# Nanobody design against an Oscillospiraceae core-binding domain

This site on a core-binding (CB) domain-containing protein from Oscillospiraceae mixes hydrophobic side chains with amides and charges of both signs. A binder has to cover the largely helical surface while compensating the polar groups it shields from water. All structures and binding effects described here are computed predictions, not experimental observations.

Target sequence: MEELFKEWLANHTTLSANSVYKYSRAIVSISNDMISEKVLSASLYTITSSGDLTPLIKEIYSNASFMQKDKRGNKMYSNALNHYYDFLKER

Starting nanobody: QVQLVESGGGLVQPGGSLRLSCAASGFTSSLSVNGWFRQDPGKEREFVAALNPLLGIIAYADSVKGRFTISRDNAKNTLYLQMNNPKPEDTAVYYCARDYYAGDIRDPEEYDYWGQGTQVTVSS

Numbering is sequential along each chain, without an antibody scheme. Initially, the nanobody's CDR1 meets target Asn82, Tyr85 and Asp86, CDR2 covers target Ile57, Lys58 and Tyr61, and CDR3 gathers around target Lys75. Each mutant alters the working design, the best nanobody so far.

## 1. p.Leu55Tyr

With p.Leu55Tyr in CDR2, the modelled interaction gets stronger. Both side chains rest against target Lys58, but the ring may cover its aliphatic stem better. Elsewhere, binder Phe27 gains contact with target Leu9, Leu15 and Tyr23, while binder Tyr101 loses target Asp70 and Ser78. This becomes the working design.

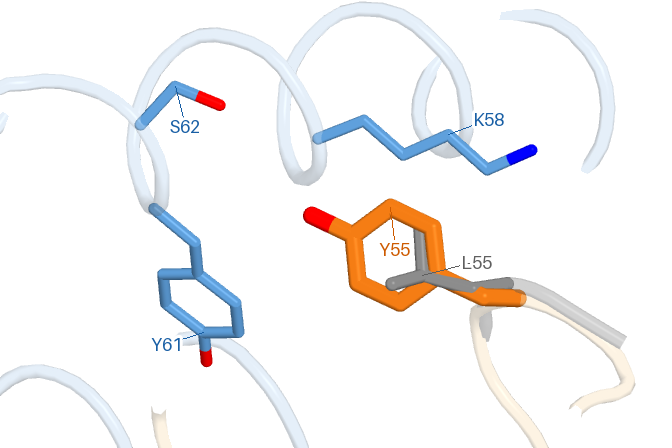
p.Leu55Tyr (old side chain gray, new orange) with target Lys58, Tyr61 and Ser62 (blue). The close-ups each come from a single predicted structure, whose polar contacts are dashed; the text goes by what most predictions agree on, which may be fewer bonds.

## 2. p.Tyr55Asp

The p.Tyr55Asp mutant comes out behind in the prediction. Aspartate loses the packing against target Lys58 and forms no lasting salt bridge, perhaps because it is too short. Tyrosine stays.

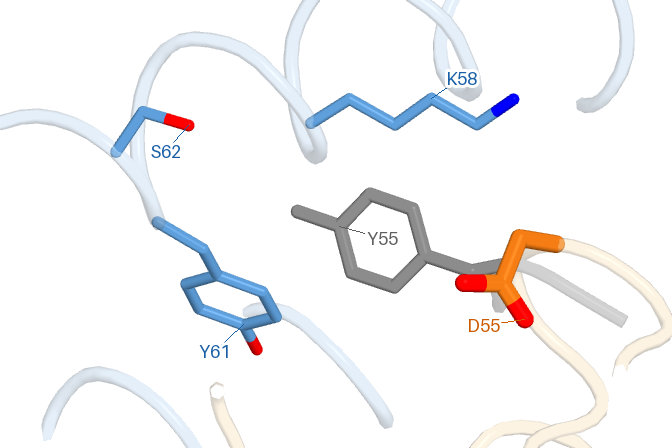
p.Tyr55Asp with target Lys58, Tyr61 and Ser62.

## 3. p.Phe27Tyr and p.Tyr100Asp

Combining p.Phe27Tyr in CDR1 with p.Tyr100Asp in CDR3 greatly reduces predicted binding. In the working design, binder Phe27 sits among target Leu9, Leu15 and Tyr23, and binder Tyr100 hydrogen-bonds to target Asn79. The mutant cannot be placed reliably. Burying either a hydroxyl or a charge could be costly.

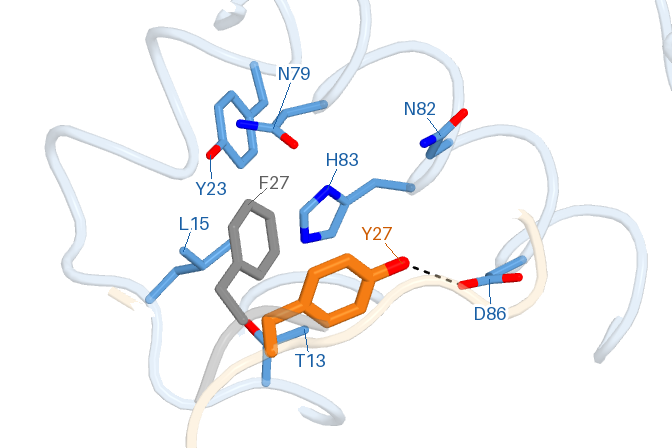
p.Phe27Tyr with target residues including Thr13, Leu15, Tyr23 and His83.

## 4. p.Asp99Gln and p.Tyr100Ile

The CDR3 pair p.Asp99Gln and p.Tyr100Ile is predicted to be strongly deleterious, leaving the binding mode uncertain. It removes both a charge paired with target Lys75 and the side chain bonded to target Asn79, so neither mutation can be singled out.

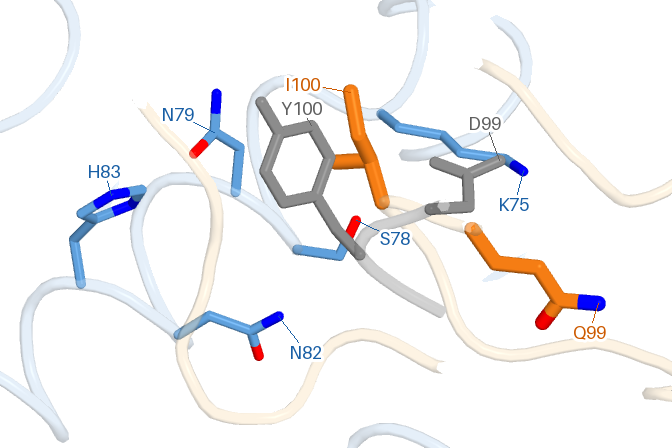
p.Asp99Gln and p.Tyr100Ile, overlaid on the earlier pose, near target Lys75, Ser78 and Asn79.

## 5. p.Ser29Asn and p.Ser30Thr

Predicted binding is reduced by p.Ser29Asn with p.Ser30Thr in CDR1. Threonine keeps serine's hydrogen bonds to target Asp86, whereas asparagine loses those to Asp86 and the target Asn82 backbone. Binder Phe27 also loses some packing, suggesting that the added bulk shifts the loop.

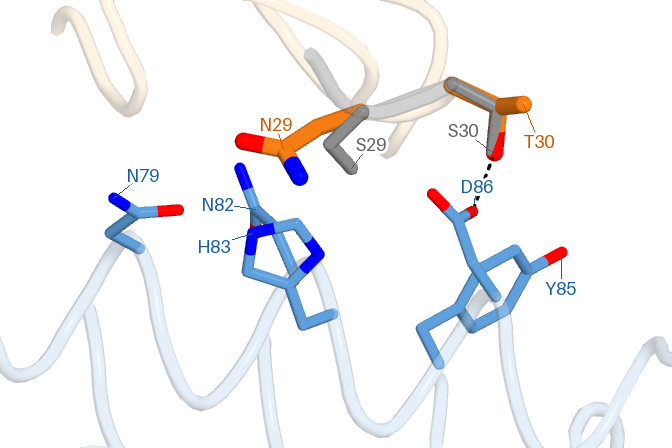
p.Ser29Asn and p.Ser30Thr near target Asn82, His83 and Asp86.

## 6. p.Tyr101Phe

In CDR3, p.Tyr101Phe is predicted to be neutral. The ring still lies against target Tyr61 and Met67, although hydrogen bonds to target Tyr61 and Lys75 disappear. Packing therefore seems to matter more than the hydroxyl. The working design keeps tyrosine.

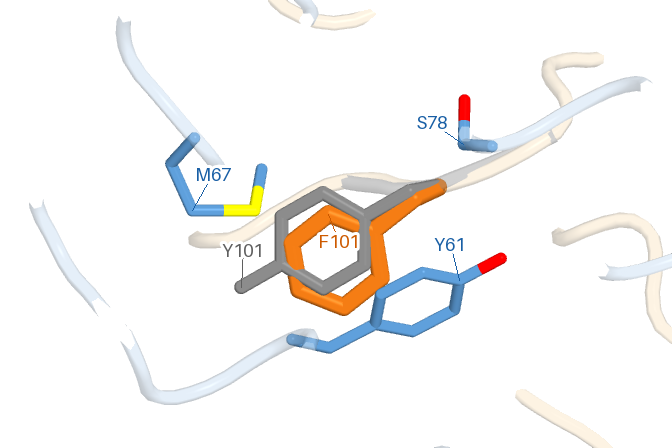
p.Tyr101Phe with target Tyr61, Met67 and Ser78.

## 7. p.Phe27Tyr and p.Ser30Pro

With p.Phe27Tyr and p.Ser30Pro, the modelled interaction gets much weaker, and no dependable complex emerges. Proline lacks the backbone NH and hydroxyl that serine offers target Asp86, while tyrosine brings a polar group toward target Leu9 and Leu15. Either could be responsible.

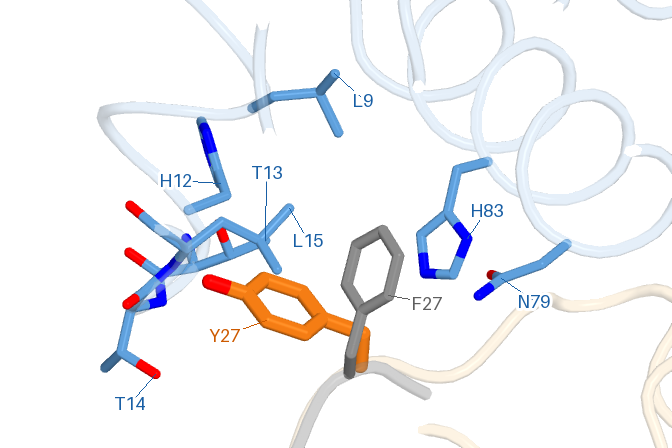
p.Phe27Tyr, overlaid on the earlier pose, near target Leu9, Thr13 and Leu15.

## 8. p.Leu31Phe

On its own, p.Leu31Phe in CDR1 comes out far behind in the prediction. Leucine fits against target Asn82 and Tyr85, while the mutant's placement is uncertain. The larger, rigid ring probably does not fit that space.

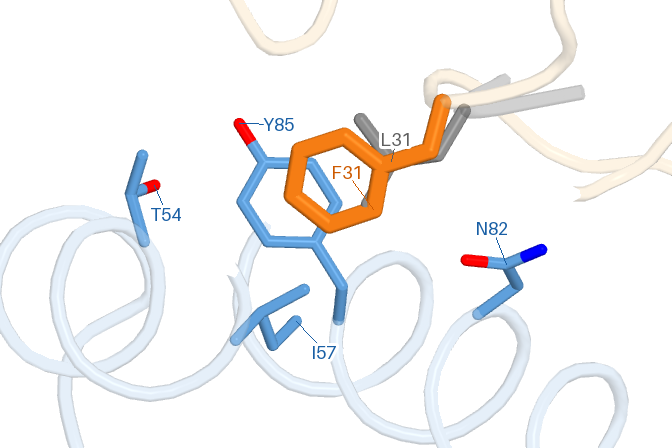
p.Leu31Phe with target Thr54, Ile57, Asn82 and Tyr85.

## 9. p.Ser29Lys and p.Tyr101Phe

Together, p.Ser29Lys and p.Tyr101Phe sharply reduce predicted binding and give no trustworthy arrangement. Since p.Tyr101Phe alone is neutral, lysine is the likely cause. Despite a charge complementary to target Asp86, it may be too long to replace serine's close hydrogen bonds.

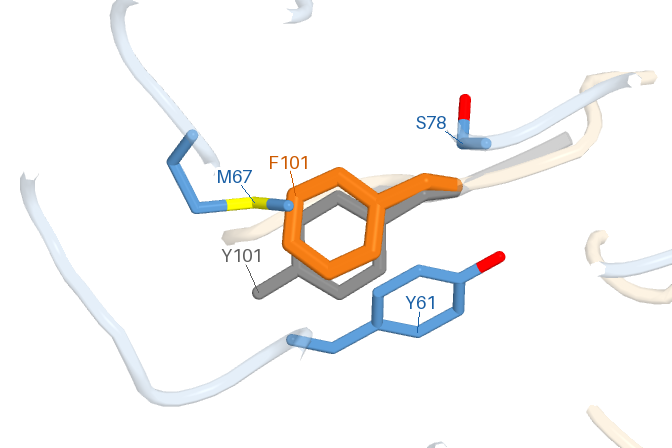
p.Tyr101Phe, overlaid on the earlier pose, with target Tyr61, Met67 and Ser78.

## 10. p.Tyr100Pro and p.Asp112Thr

With p.Tyr100Pro and p.Asp112Thr in CDR3, the modelled interaction gets much stronger. Proline gives up the hydrogen bond to target Asn79 but nestles against target Lys75, Ser78 and Asn79, keeping the backbone bond to target Asn82. Its ring may also stiffen the loop. Threonine loses aspartate's salt bridge to Lys75, and binder Ser29 trades its bond to target Asp86 for one to Asn82. This mutant cannot apportion the gain, and both mutations enter the working design.

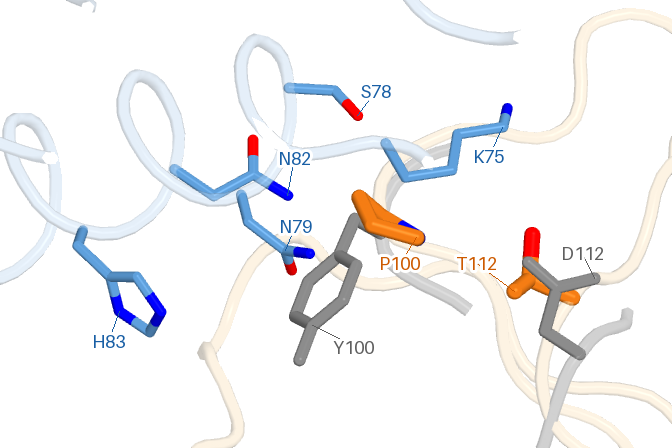
p.Tyr100Pro and p.Asp112Thr near target Lys75, Ser78, Asn79 and Asn82.

## 11. p.Thr28Arg and p.Pro100Tyr

Pairing p.Thr28Arg in CDR1 with p.Pro100Tyr is predicted to be deleterious. Arginine, like threonine, only grazes target His83 and Asp86. Tyrosine recovers its hydrogen bond to target Asn79, but binder Phe27 loses target Thr13, Leu15 and Tyr23.

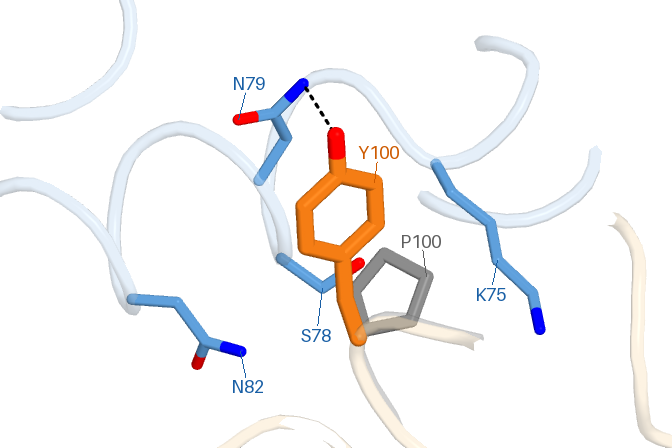
p.Pro100Tyr with target Lys75, Ser78, Asn79 and Asn82.

## 12. p.Pro100Tyr

Alone, p.Pro100Tyr also reduces predicted binding. The bond to target Asn79 returns and binder Phe27 loses the same contacts, so arginine is not needed to explain the previous result. Proline itself evidently contributes, perhaps by letting CDR1 seat more closely, and it is retained.

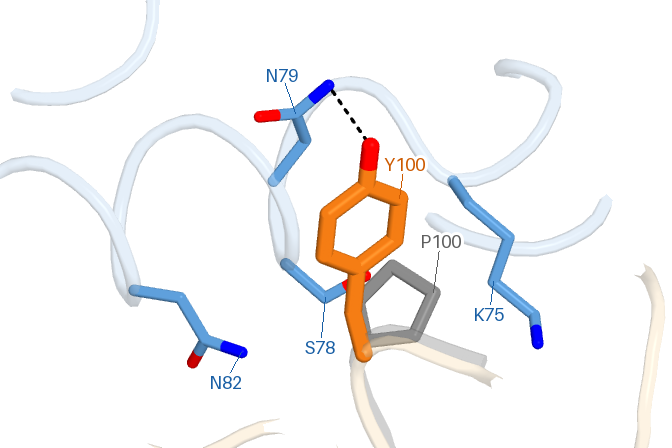
p.Pro100Tyr beside target Lys75, Ser78, Asn79 and Asn82.

## 13. p.Ser32Pro

The CDR1 mutation p.Ser32Pro is predicted to be highly deleterious. Either residue merely brushes target Asn82, so direct contacts explain little. Binder Ser29 loses its hydrogen bond to Asn82, hinting that proline distorts the loop.

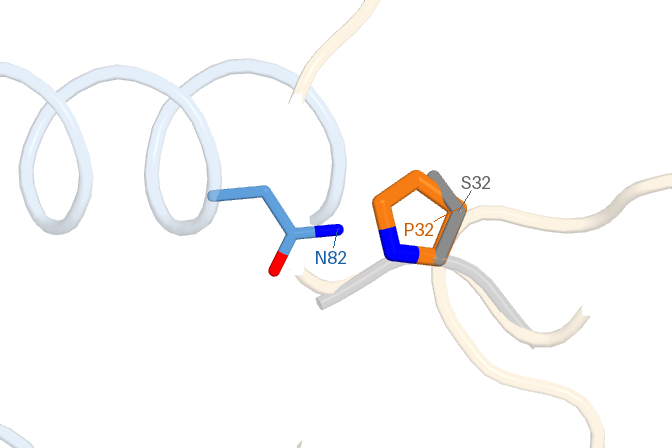
p.Ser32Pro with target Asn82.

## 14. p.Tyr55Glu and p.Tyr113Thr

The mutant carrying p.Tyr55Glu and, in CDR3, p.Tyr113Thr comes out behind in the prediction. Glutamate touches target Lys58 without forming a salt bridge, and threonine loses a marginal contact with target Asn79. Binder Phe27 exchanges target Tyr23 for Trp8. Losing either ring could account for the result.

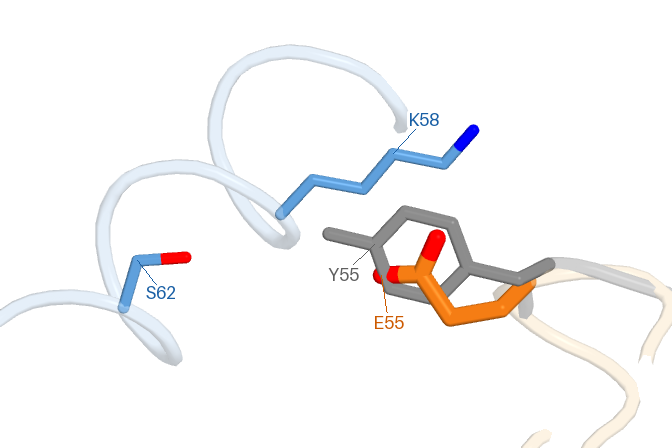
p.Tyr55Glu with target Lys58 and Ser62.

## 15. p.Ser29Leu

After p.Ser29Leu, predicted binding is greatly reduced and the docking is unresolved. Leucine cannot reproduce serine's side-chain hydrogen bond to target Asn82. Taken with the asparagine and lysine mutants, this suggests a need for a small polar residue.

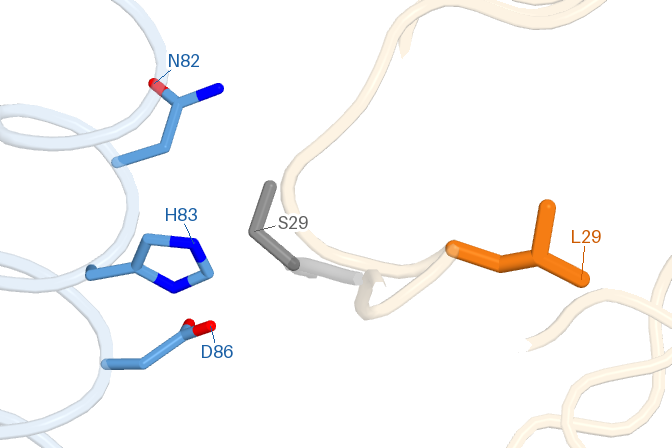
p.Ser29Leu, overlaid on the earlier pose, with target Asn82, His83 and Asp86.

## 16. p.Leu31Pro and p.Tyr55Leu

Introducing p.Leu31Pro and p.Tyr55Leu makes the modelled interaction far weaker, with no reliable geometry. Leucine beside target Lys58 is tolerated in the starting design, so suspicion falls mainly on proline, which may bend CDR1 and forfeit packing against target Asn82 and Tyr85.

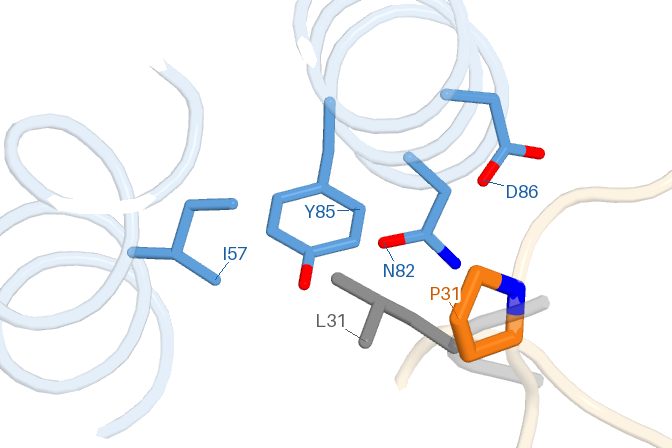
p.Leu31Pro, overlaid on the earlier pose, near target Ile57, Asn82 and Tyr85.

## 17. p.Asp99Asn

Predicted binding is reduced by p.Asp99Asn. The similarly sized but neutral amide turns a salt bridge with target Lys75 into a glancing contact, which points to charge as the useful feature. Binder Tyr101 also loses its backbone bond to Lys75, and binder Phe27 loses target Tyr23.

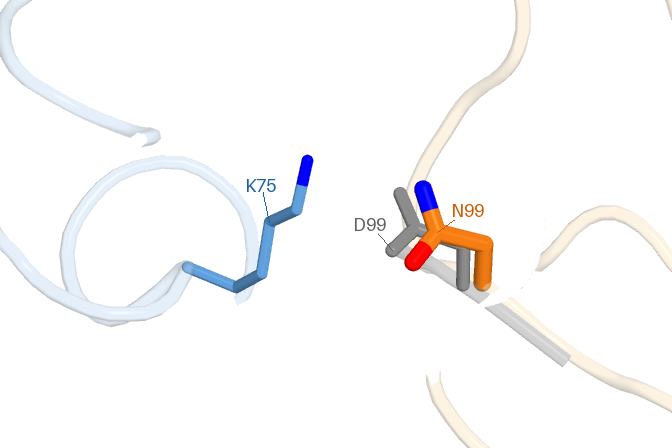
p.Asp99Asn with target Lys75.

## 18. p.Phe27Gln and p.Leu54Asn

The combination of p.Phe27Gln and, in CDR2, p.Leu54Asn falls far behind in the prediction, without a credible bound structure. Amides replace hydrophobic groups at separate patches, around target Leu9 and Leu15 and around target Ile57 and Tyr61. Lost nonpolar burial at either is a plausible cause.

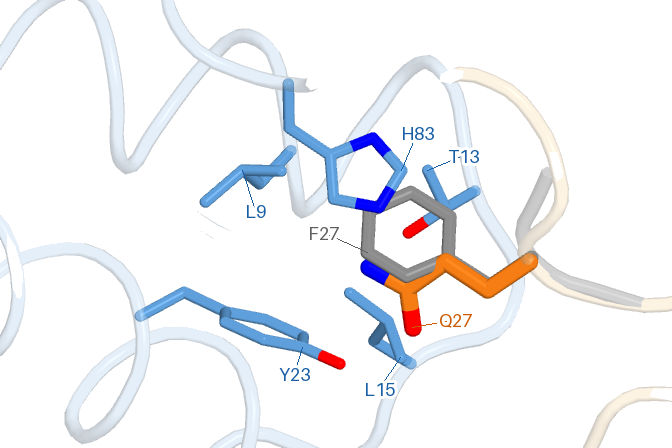
p.Phe27Gln, overlaid on the earlier pose, near target Leu9, Leu15 and Tyr23.

## 19. p.Leu54Ile and p.Thr112Asp

Jointly, p.Leu54Ile and p.Thr112Asp are predicted to be strongly deleterious. Isoleucine keeps target Ile57 and Tyr61 but loses Lys58. Aspartate restores its salt bridge to target Lys75, while binder Tyr101 loses its bond there and binder Ser29 rearranges its own. Altered branching or the rearranged polar contacts could be at fault.

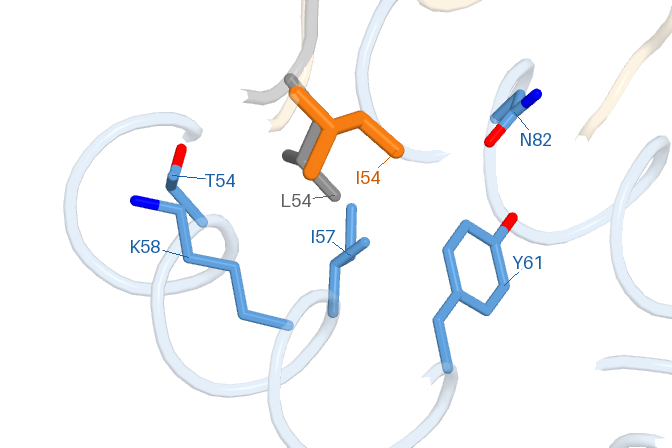
p.Leu54Ile near target Ile57, Lys58 and Tyr61.

## What the target wants

The best design is mutant 10, carrying p.Leu55Tyr, p.Tyr100Pro and p.Asp112Thr. Its predicted binding is greatly improved over the start, and its interface is confidently modelled.

Final nanobody: QVQLVESGGGLVQPGGSLRLSCAASGFTSSLSVNGWFRQDPGKEREFVAALNPLYGIIAYADSVKGRFTISRDNAKNTLYLQMNNPKPEDTAVYYCARDPYAGDIRDPEEYTYWGQGTQVTVSS

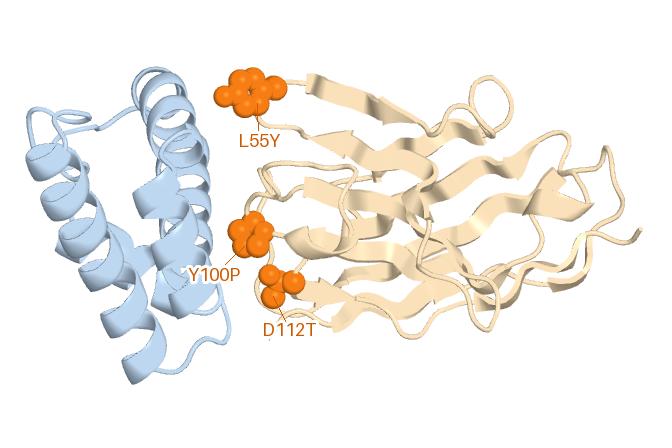
The final complex, with the target pale blue, the binder pale orange and side chains changed from the start as orange spheres.

In CDR1, the predictions favor Phe27 against the patch around target Leu9, Leu15 and Tyr23, small hydrogen-bonding Ser29 and Ser30 facing target Asn82 and Asp86, and Leu31 against target Tyr85. In CDR2, they favor hydrophobic Leu54 on target Ile57 and Tyr61, and aromatic Tyr55 along target Lys58. In CDR3, they favor a negative charge at 99 for target Lys75, proline at 100, and an aromatic ring at 101 for target Tyr61 and Met67. Binder Thr112 is retained, though never tested alone.

The predictions argue against extra bulk at binder positions 29 and 31, proline at 32 and acidic residues at 55. Proline at 30 or 31 and more polar residues at 27 also look unfavorable, though only paired mutations show this. An added hydrogen bond or salt bridge is no assurance of stronger predicted binding when packing is lost elsewhere.